Substitutions in a nanobody against a UspA domain-containing protein

The target is a UspA domain-containing protein from a Clostridiales bacterium.

Target sequence: MNKILIPIDQSEHSMKSFEYADQLYEKYQSEITVLNVQKKVYDGDKPADEILKRAEEYFNRREIPVVLRAEKTNDIAEKILEISEKDGFDLIIMTSHGMNAGKRLRLGSVTNKVVYHVKTPILVVK

Starting nanobody, numbered sequentially: QVQLVESGGGSVQAGGSLRLSCAASGSIFSRLNMGWYRQAPGKQRELVAAIRPSGRTKYADFVKGRFTISRDNAKNTVYLQMNSLKPEDTAVYYCKAVETVTYSGGAIGAYWGQGTQVTVSS

Here is the predicted structure of the unmutated complex.
């Protein structure tokens, strides 16, 4: 388990993904990339650097190496799939929840699209 | 840019000891995650030991207390003390350094030394 990709959005659900990556780093010294992908046109999201700050704080405090990456695109799920394949990731860790309201959320639309098309092993955390 | 130079390899009889050294330059050593990996002929490169900036260590299961990783931040050097060596420890040993945080699109800041040969004869 060499390379781990963690796509995140501005929701509060990312902590479980970081915890699993922490455990994998402890065991395998995995390379961790935290990725924020946003749509080019709409800017209702927080700036990518603000979203990625949570990951920086989590991993830096624990002395775990991390790559913080931001992308803008017209199709978020496609960009995640493209990066996972072209950059040779061995595992994707995503949350089951997106930015949808309520506690009874289904898989977020991005996670659902990634799961349907992905060729890389994926861990969906709740 | 981080440059890594390993030394201390060589030939030793089973049961013997060797101390590997890896001198680092080109970055703030005290902030680097350091590690030793090994690769025997026909095998995949595998972790031997790692040490975080804080000094927290991790060992592969096959080490079983025989090896000790340490760091000297004043000398920008990481060490691997290898005791009770066995013929199956024969491999090229590589030093690895990893930067803690890398921003934007880049690959992780990971650097490898050229390797030093360790040969353990029965």
């Amino acid at each position: 388990m060499n390379k781990i990709l963690i796509p995140i959005d501005q929701s509060e659900h990312s902590m479980k993904s970081f915890e699993y990556a922490d455990q994998l780093y402890e065991k395998y010294q995995s390379e961790i990339t935290v990725l924020n992908v946003q749509k080019k046109v709409y800017d209702g999201d927080k700036p990518a650097d603000e979203i990625l700050k949570r990951a920086e704080e989590y991993f830096n405090r624990r002395e775990i190496p991390v790559v913080l990456r931001a992308e803008k695109t017209n199709d978020i799920a496609e960009k995640i799939l493209e990066i996972s394949e072209k950059d040779g990731f061995d595992l994707i860790i995503m949350t089951s929840h997106g930015m949808n309201a309520g506690k009874r959320l289904r898989l977020g639309s991005v996670t659902n699209k990634v799961v349907y098309h992905v060729k890389t092993p994926i861990l969906v955390v709740k | 840019q981080v440059q890594l130079v390993e030394s201390g390899g060589g030939s030793v009889q089973a049961g013997g000891s060797l101390r590997l050294s890896c001198a680092a330059s080109g970055s703030i050593f005290s902030r680097l995650n350091m590690g030793w990996y090994r690769q025997a002929p026909g095998k995949q490169r595998e972790l031997v030991a790692a040490i975080r900036p804080s000094g927290r260590t991790k060992y592969a299961d096959f080490v079983k207390g025989r090896f000790t990783i340490s760091r000297d931040n004043a000398k920008n050097t990481v060490y691997l003390q290898m005791n009770s060596l066995k013929p199956e420890d024969t491999a090229v040993y590589y030093c690895k350094a990893v930067e803690t945080v890398t921003y934007s699109g880049g690959a992780i800041g990971a650097y490898w030394g050229q390797g030093t040969q360790v040969t353990v004869s029965s």

Nothing here has been measured: all structures and effects on binding are computed predictions.

What does p.Tyr103Asn + p.Gly105Val do in the nanobody's CDR3?

Result: Computed binding is essentially unchanged, and the starting design remains the baseline. Either residue at 103 only grazes target Leu68, and Val105 loses glycine's faint contact with target Arg69.

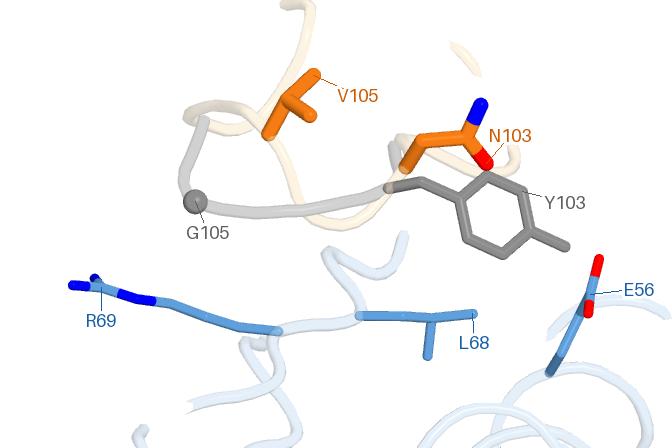
p.Tyr103Asn + p.Gly105Val near target Glu56, Leu68 and Arg69, with old side chains gray, new ones orange and target residues blue. The close-ups each come from a single predicted structure, whose polar contacts are dashed; the text counts only contacts that most of the models share.

How does p.Asn33Asp + p.Arg52Phe + p.Glu99Arg + p.Ala107Leu fare?

Result: The calculation strongly disfavors this mutant and cannot place it reliably. In the baseline, CDR2's Arg52 forms a salt bridge with target Glu26, hydrogen-bonds to target Arg62's backbone and lies against target Tyr25 and Glu63. Phenylalanine can make neither polar link, a plausible cause, though four residues change together.

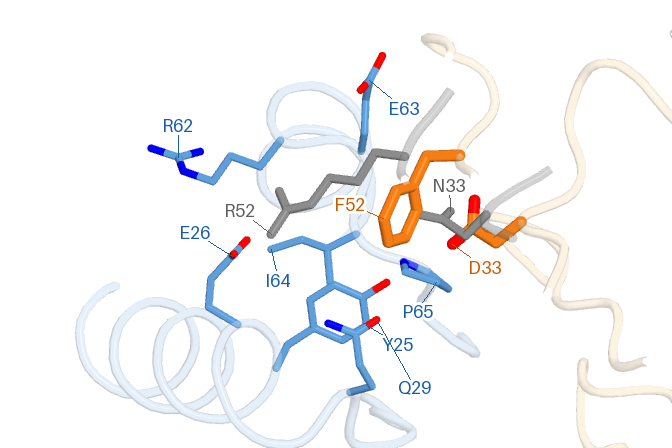
p.Arg52Phe + p.Asn33Asp near target Tyr25, Glu26 and Glu63.

What follows from p.Arg56Tyr + p.Gly105Asp?

Result: Predicted binding stays about level, so neither substitution is kept. In CDR2, Tyr56 replaces a salt bridge to target Glu26 with a hydrogen bond and packing. Asp105 gains a backbone hydrogen bond with target Arg69, and binder Val101 reaches target Glu56 and Val66. Gains and losses may cancel.

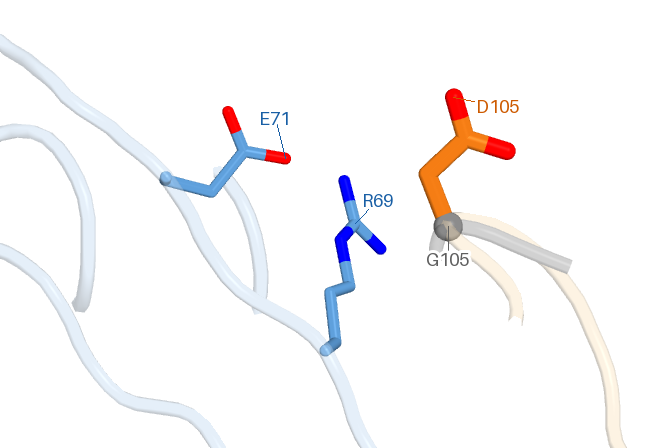
p.Gly105Asp beside target Arg69 and Glu71.

How does p.Asn33Tyr + p.Gly106Ile compare with the baseline?

Result: It is a far poorer predicted binder, with no dependable placement. CDR1's Asn33 normally hydrogen-bonds to target Glu63's backbone and rests on target Pro65, while Gly106 skims target Val67. Either larger replacement might crowd the interface.

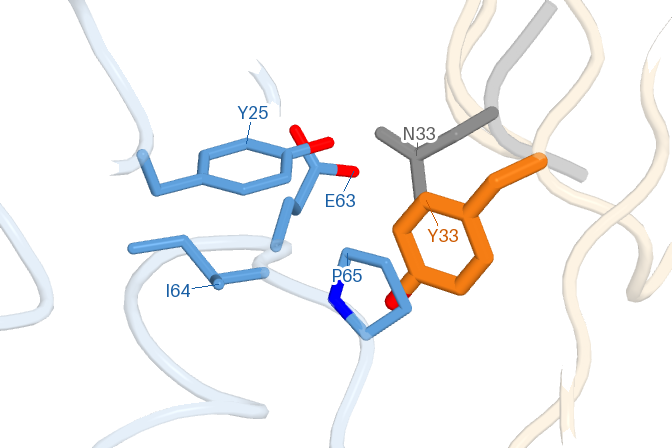
p.Asn33Tyr near target Glu63 and Pro65.

What happens with p.Arg52Ile + p.Ile108Arg?

Result: Computed binding falls sharply, and the complex is uncertain. Isoleucine cannot reproduce binder Arg52's polar links, while Arg108 puts a charge where CDR3's isoleucine lies against target Glu31, Pro65 and Val67. Either could be responsible.

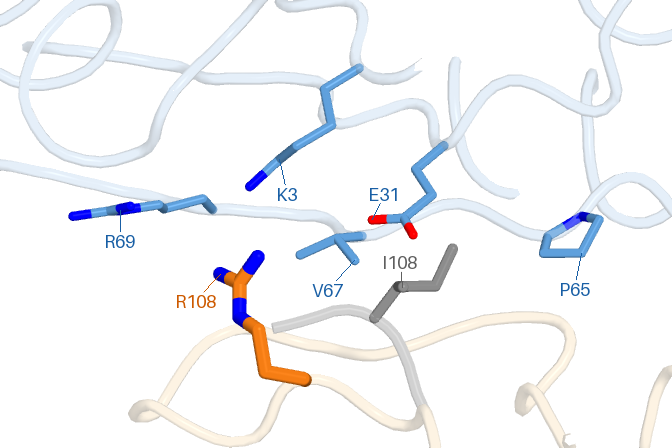
p.Ile108Arg near target Glu31, Pro65 and Val67.

What about p.Arg52Asn + p.Arg56Asn + p.Glu99Tyr + p.Ala110Tyr?

Result: This mutant is predicted to bind much more weakly and has no reliable bound arrangement. Both binder arginines that pair with target Glu26 become neutral. Binder Glu99 and Ala110 have little target contact to lose, so the missing salt bridges are the likelier explanation.

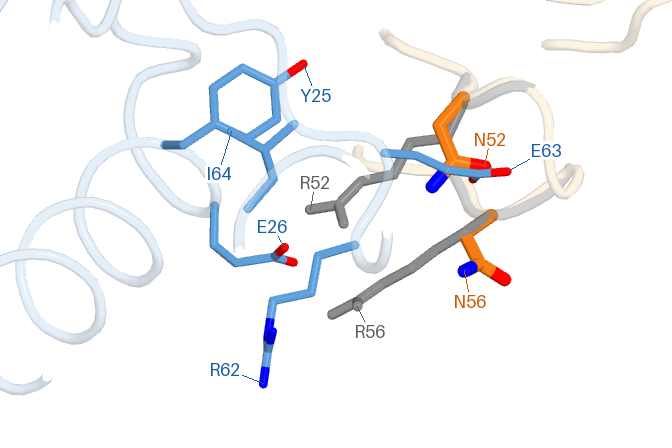
p.Arg52Asn + p.Arg56Asn overlaid on the baseline's pose, near target Glu26 and Glu63.

Where does p.Val98Tyr + p.Thr102Ile lead?

Result: The calculation heavily disfavors it, leaving its position unresolved. Binder Val98 sits on target Pro65, and Thr102 pairs backbone to backbone with Val66 and Leu68 of a target strand. Such pairing needs close approach, which a bulky tyrosine nearby might obstruct.

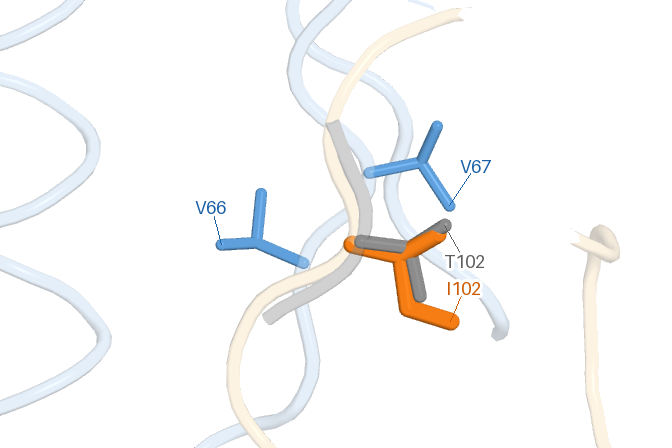
p.Thr102Ile beside target Val66 and Val67.

What is the effect of p.Thr102Val + p.Gly105Thr?

Result: Computed binding goes up, and this becomes the baseline. Val102 keeps the backbone pairing, Thr105 brushes target Arg69, Ala70 and Glu71, and binder Val101 gains contact with target Glu56. Valine suits an extended strand, but neither substitution can take sole credit.

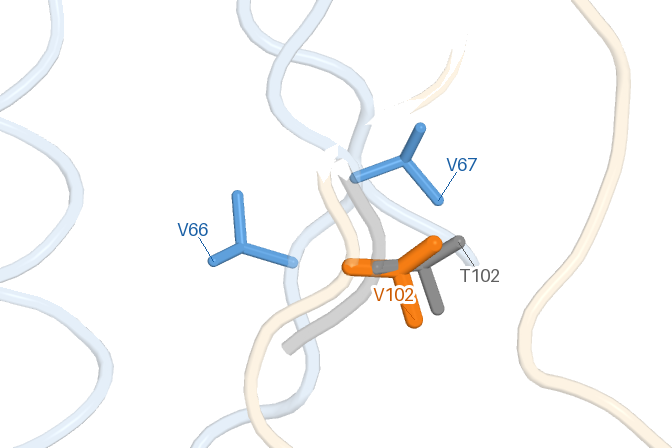
p.Thr102Val beside target Val66 and Val67.

How does p.Val101Thr + p.Gly109Asn perform?

Result: It is a poorer predicted binder and is set aside. Thr101 trades valine's packing against target Glu56, Asn60 and Leu68 for a hydrogen bond to that asparagine. Binder Thr100 also loses contact with target Asn60, and Asn109 finds no steady partner. The lost packing may outweigh the new bond.

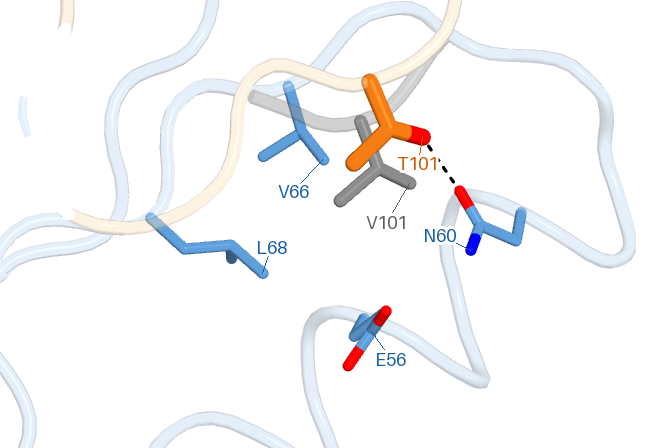
p.Val101Thr among target Glu56, Asn60 and Leu68.

What does p.Pro53Lys + p.Thr105Trp do?

Result: Computed binding drops steeply, and no trustworthy complex emerges. Binder Pro53 rests on target Glu63, and its rigid ring may shape CDR2. Losing that restraint, or adding tryptophan's bulk near target Arg69, could explain the drop.

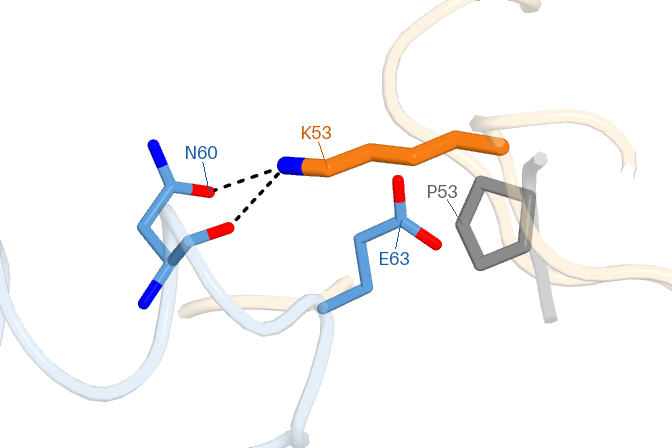
p.Pro53Lys near target Asn60 and Glu63.

What comes of p.Asn33Gly + p.Arg52Ile + p.Val101Trp + p.Val102Ala?

Result: The mutant is a much poorer predicted binder, with an uncertain placement. It removes the side chains that bond to target Glu26, Arg62 and Glu63, and reshapes CDR3 along the target strand. These effects cannot be separated.

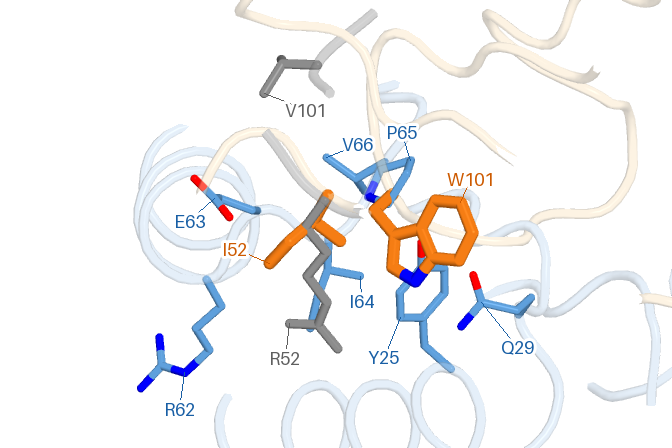
p.Val101Trp + p.Arg52Ile overlaid on the baseline's pose, near target Tyr25, Glu63 and Val66.

How does p.Arg56Lys + p.Thr105Phe + p.Gly106Glu + p.Ala110Asp fare?

Result: The calculation disfavors it, and the baseline stands. Lys56 preserves the salt bridge to target Glu26, but Phe105 and Glu106 lack steady target contacts. Asp110 lands near target Glu31, where repulsion between negative charges may contribute.

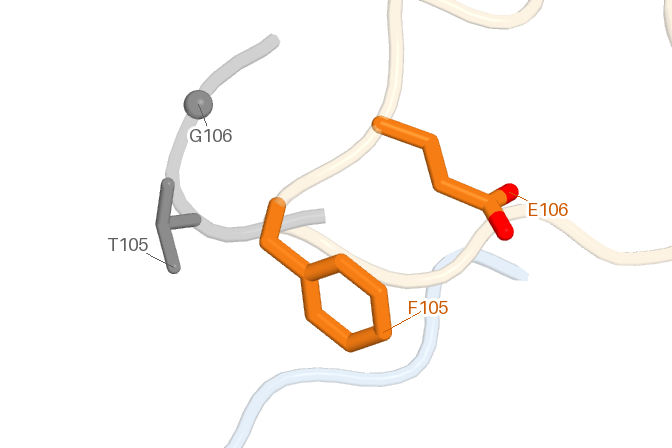
p.Thr105Phe + p.Gly106Glu, with the baseline overlaid on the mutant's pose and no target residue near enough to draw.

What happens with p.Asn33Phe + p.Arg56Leu + p.Val98Ile + p.Tyr103Gly?

Result: It is predicted to bind more weakly and is not kept. Phe33 lies against target Glu63, Ile64 and Pro65 without asparagine's hydrogen bond, and Ile98 stays on that proline. Leu56 loses the salt bridge to target Glu26, and binder Arg52 its bond to target Arg62. Gly103 gives up the baseline tyrosine's hydrogen bond to target Glu56 but pairs with the backbone of target Leu68 and Ala70. Extra backbone bonding apparently fails to compensate.

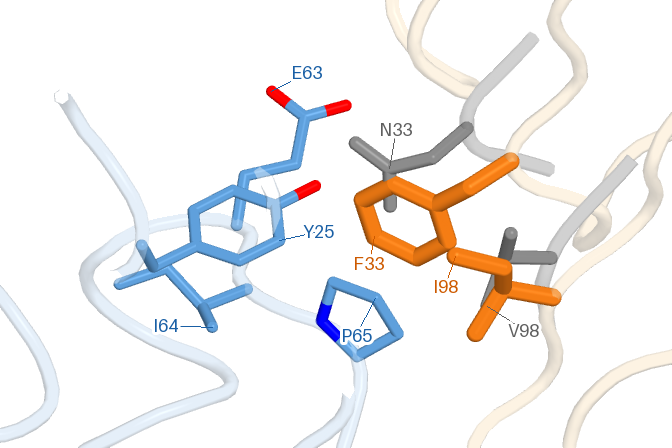
p.Asn33Phe + p.Val98Ile near target Glu63, Ile64 and Pro65.

What about p.Asn33Val + p.Thr100Leu + p.Val101Thr + p.Ile108Glu?

Result: The calculation favors this mutant, making it the baseline. Val33 loses the hydrogen bond to target Glu63 but stays on target Pro65, now joined by Leu100. Both plausibly suit proline's nonpolar ring. Thr101 hydrogen-bonds to target Asn60, this time retaining packing against target Glu56 and Leu68. Glu108 exchanges a light touch on target Val67 for a salt bridge to target Lys3, though it also approaches negatively charged target Glu31. The gain belongs to the combination.

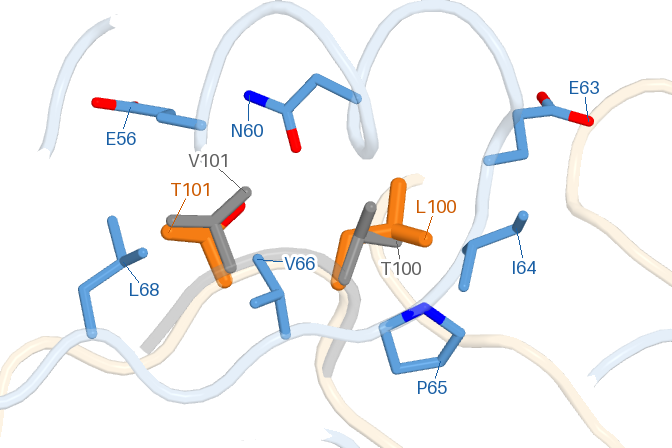
p.Thr100Leu + p.Val101Thr near target Glu56, Asn60, Pro65 and Leu68.

What follows from p.Val33Leu + p.Ser54Ala + p.Lys96Gln + p.Val102Leu?

Result: Computed binding goes down, so the baseline holds. Both leucines keep the valines' contacts. Ala54, lacking a hydroxyl, loses the side-chain hydrogen bond to target Glu63, and Gln96 loses a salt bridge to target Glu31. These polar losses are the likelier cause.

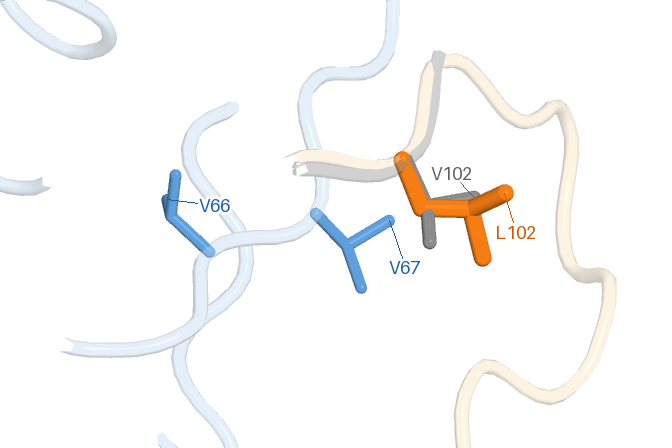
p.Val102Leu beside target Val66 and Val67.

How does p.Glu99Pro + p.Gly109Asn compare with the baseline?

Result: It is predicted to bind more tightly, and both substitutions are kept. Asn109 now meets target Val67, and binder Ser104 settles against target Arg69. Pro99, like glutamate, only grazes target Pro65, but may stiffen CDR3. However, the salt bridges to target Lys3 and Glu31 disappear, as does framework Leu47's contact with target Gln29, so contacts explain the gain only partly.

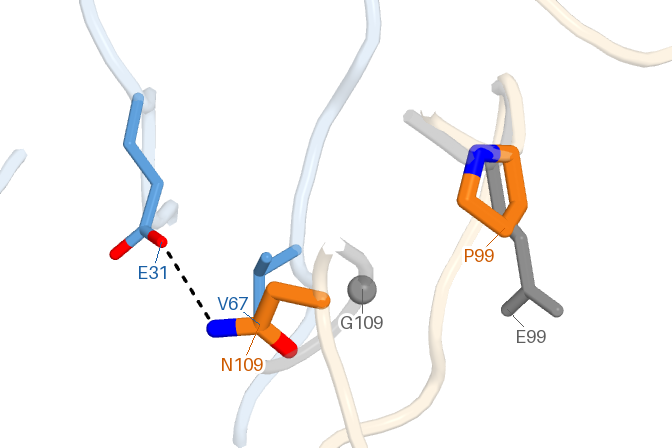
p.Gly109Asn + p.Glu99Pro near target Glu31 and Val67.

This last mutant is the best overall, and a far better predicted binder than the start. It carries p.Asn33Val + p.Glu99Pro + p.Thr100Leu + p.Val101Thr + p.Thr102Val + p.Gly105Thr + p.Ile108Glu + p.Gly109Asn.

Final sequence: QVQLVESGGGSVQAGGSLRLSCAASGSIFSRLVMGWYRQAPGKQRELVAAIRPSGRTKYADFVKGRFTISRDNAKNTVYLQMNSLKPEDTAVYYCKAVPLTVYSTGAENAYWGQGTQVTVSS

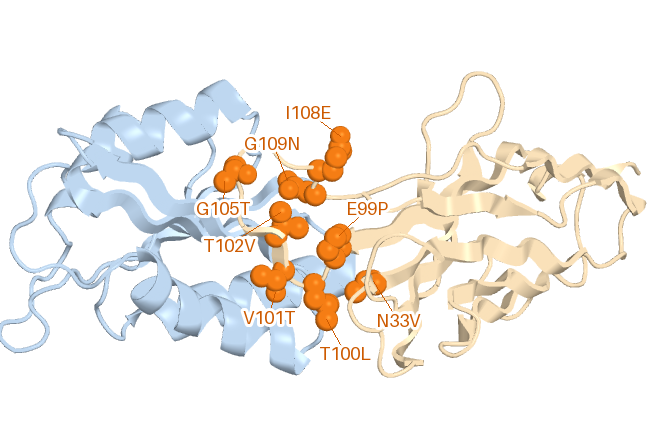
The final complex, with the target pale blue, the binder pale orange and side chains that differ from the start as orange spheres.

The predictions favor a CDR2 that complements the target's acidic Glu26 and Glu63: arginine at 52, proline at 53, serine's hydroxyl at 54, and a positive or hydrogen-bonding side chain at 56. In CDR3, they favor backbone pairing from binder positions 100, 102 and 104 to target Val66 and Leu68, with valine at 102. Modest nonpolar side chains at binder 33, 98 and 100 cover target Pro65, while binder Thr101 and Tyr103 combine packing with hydrogen bonds to the target helix.

The calculations argue against replacing binder Arg52, since every mutant doing so is strongly disfavored. They also suggest avoiding aromatic bulk at binder 33, 98, 101 and 105, and an acid at 110. Because every mutant combines substitutions, these preferences for individual positions remain inferences.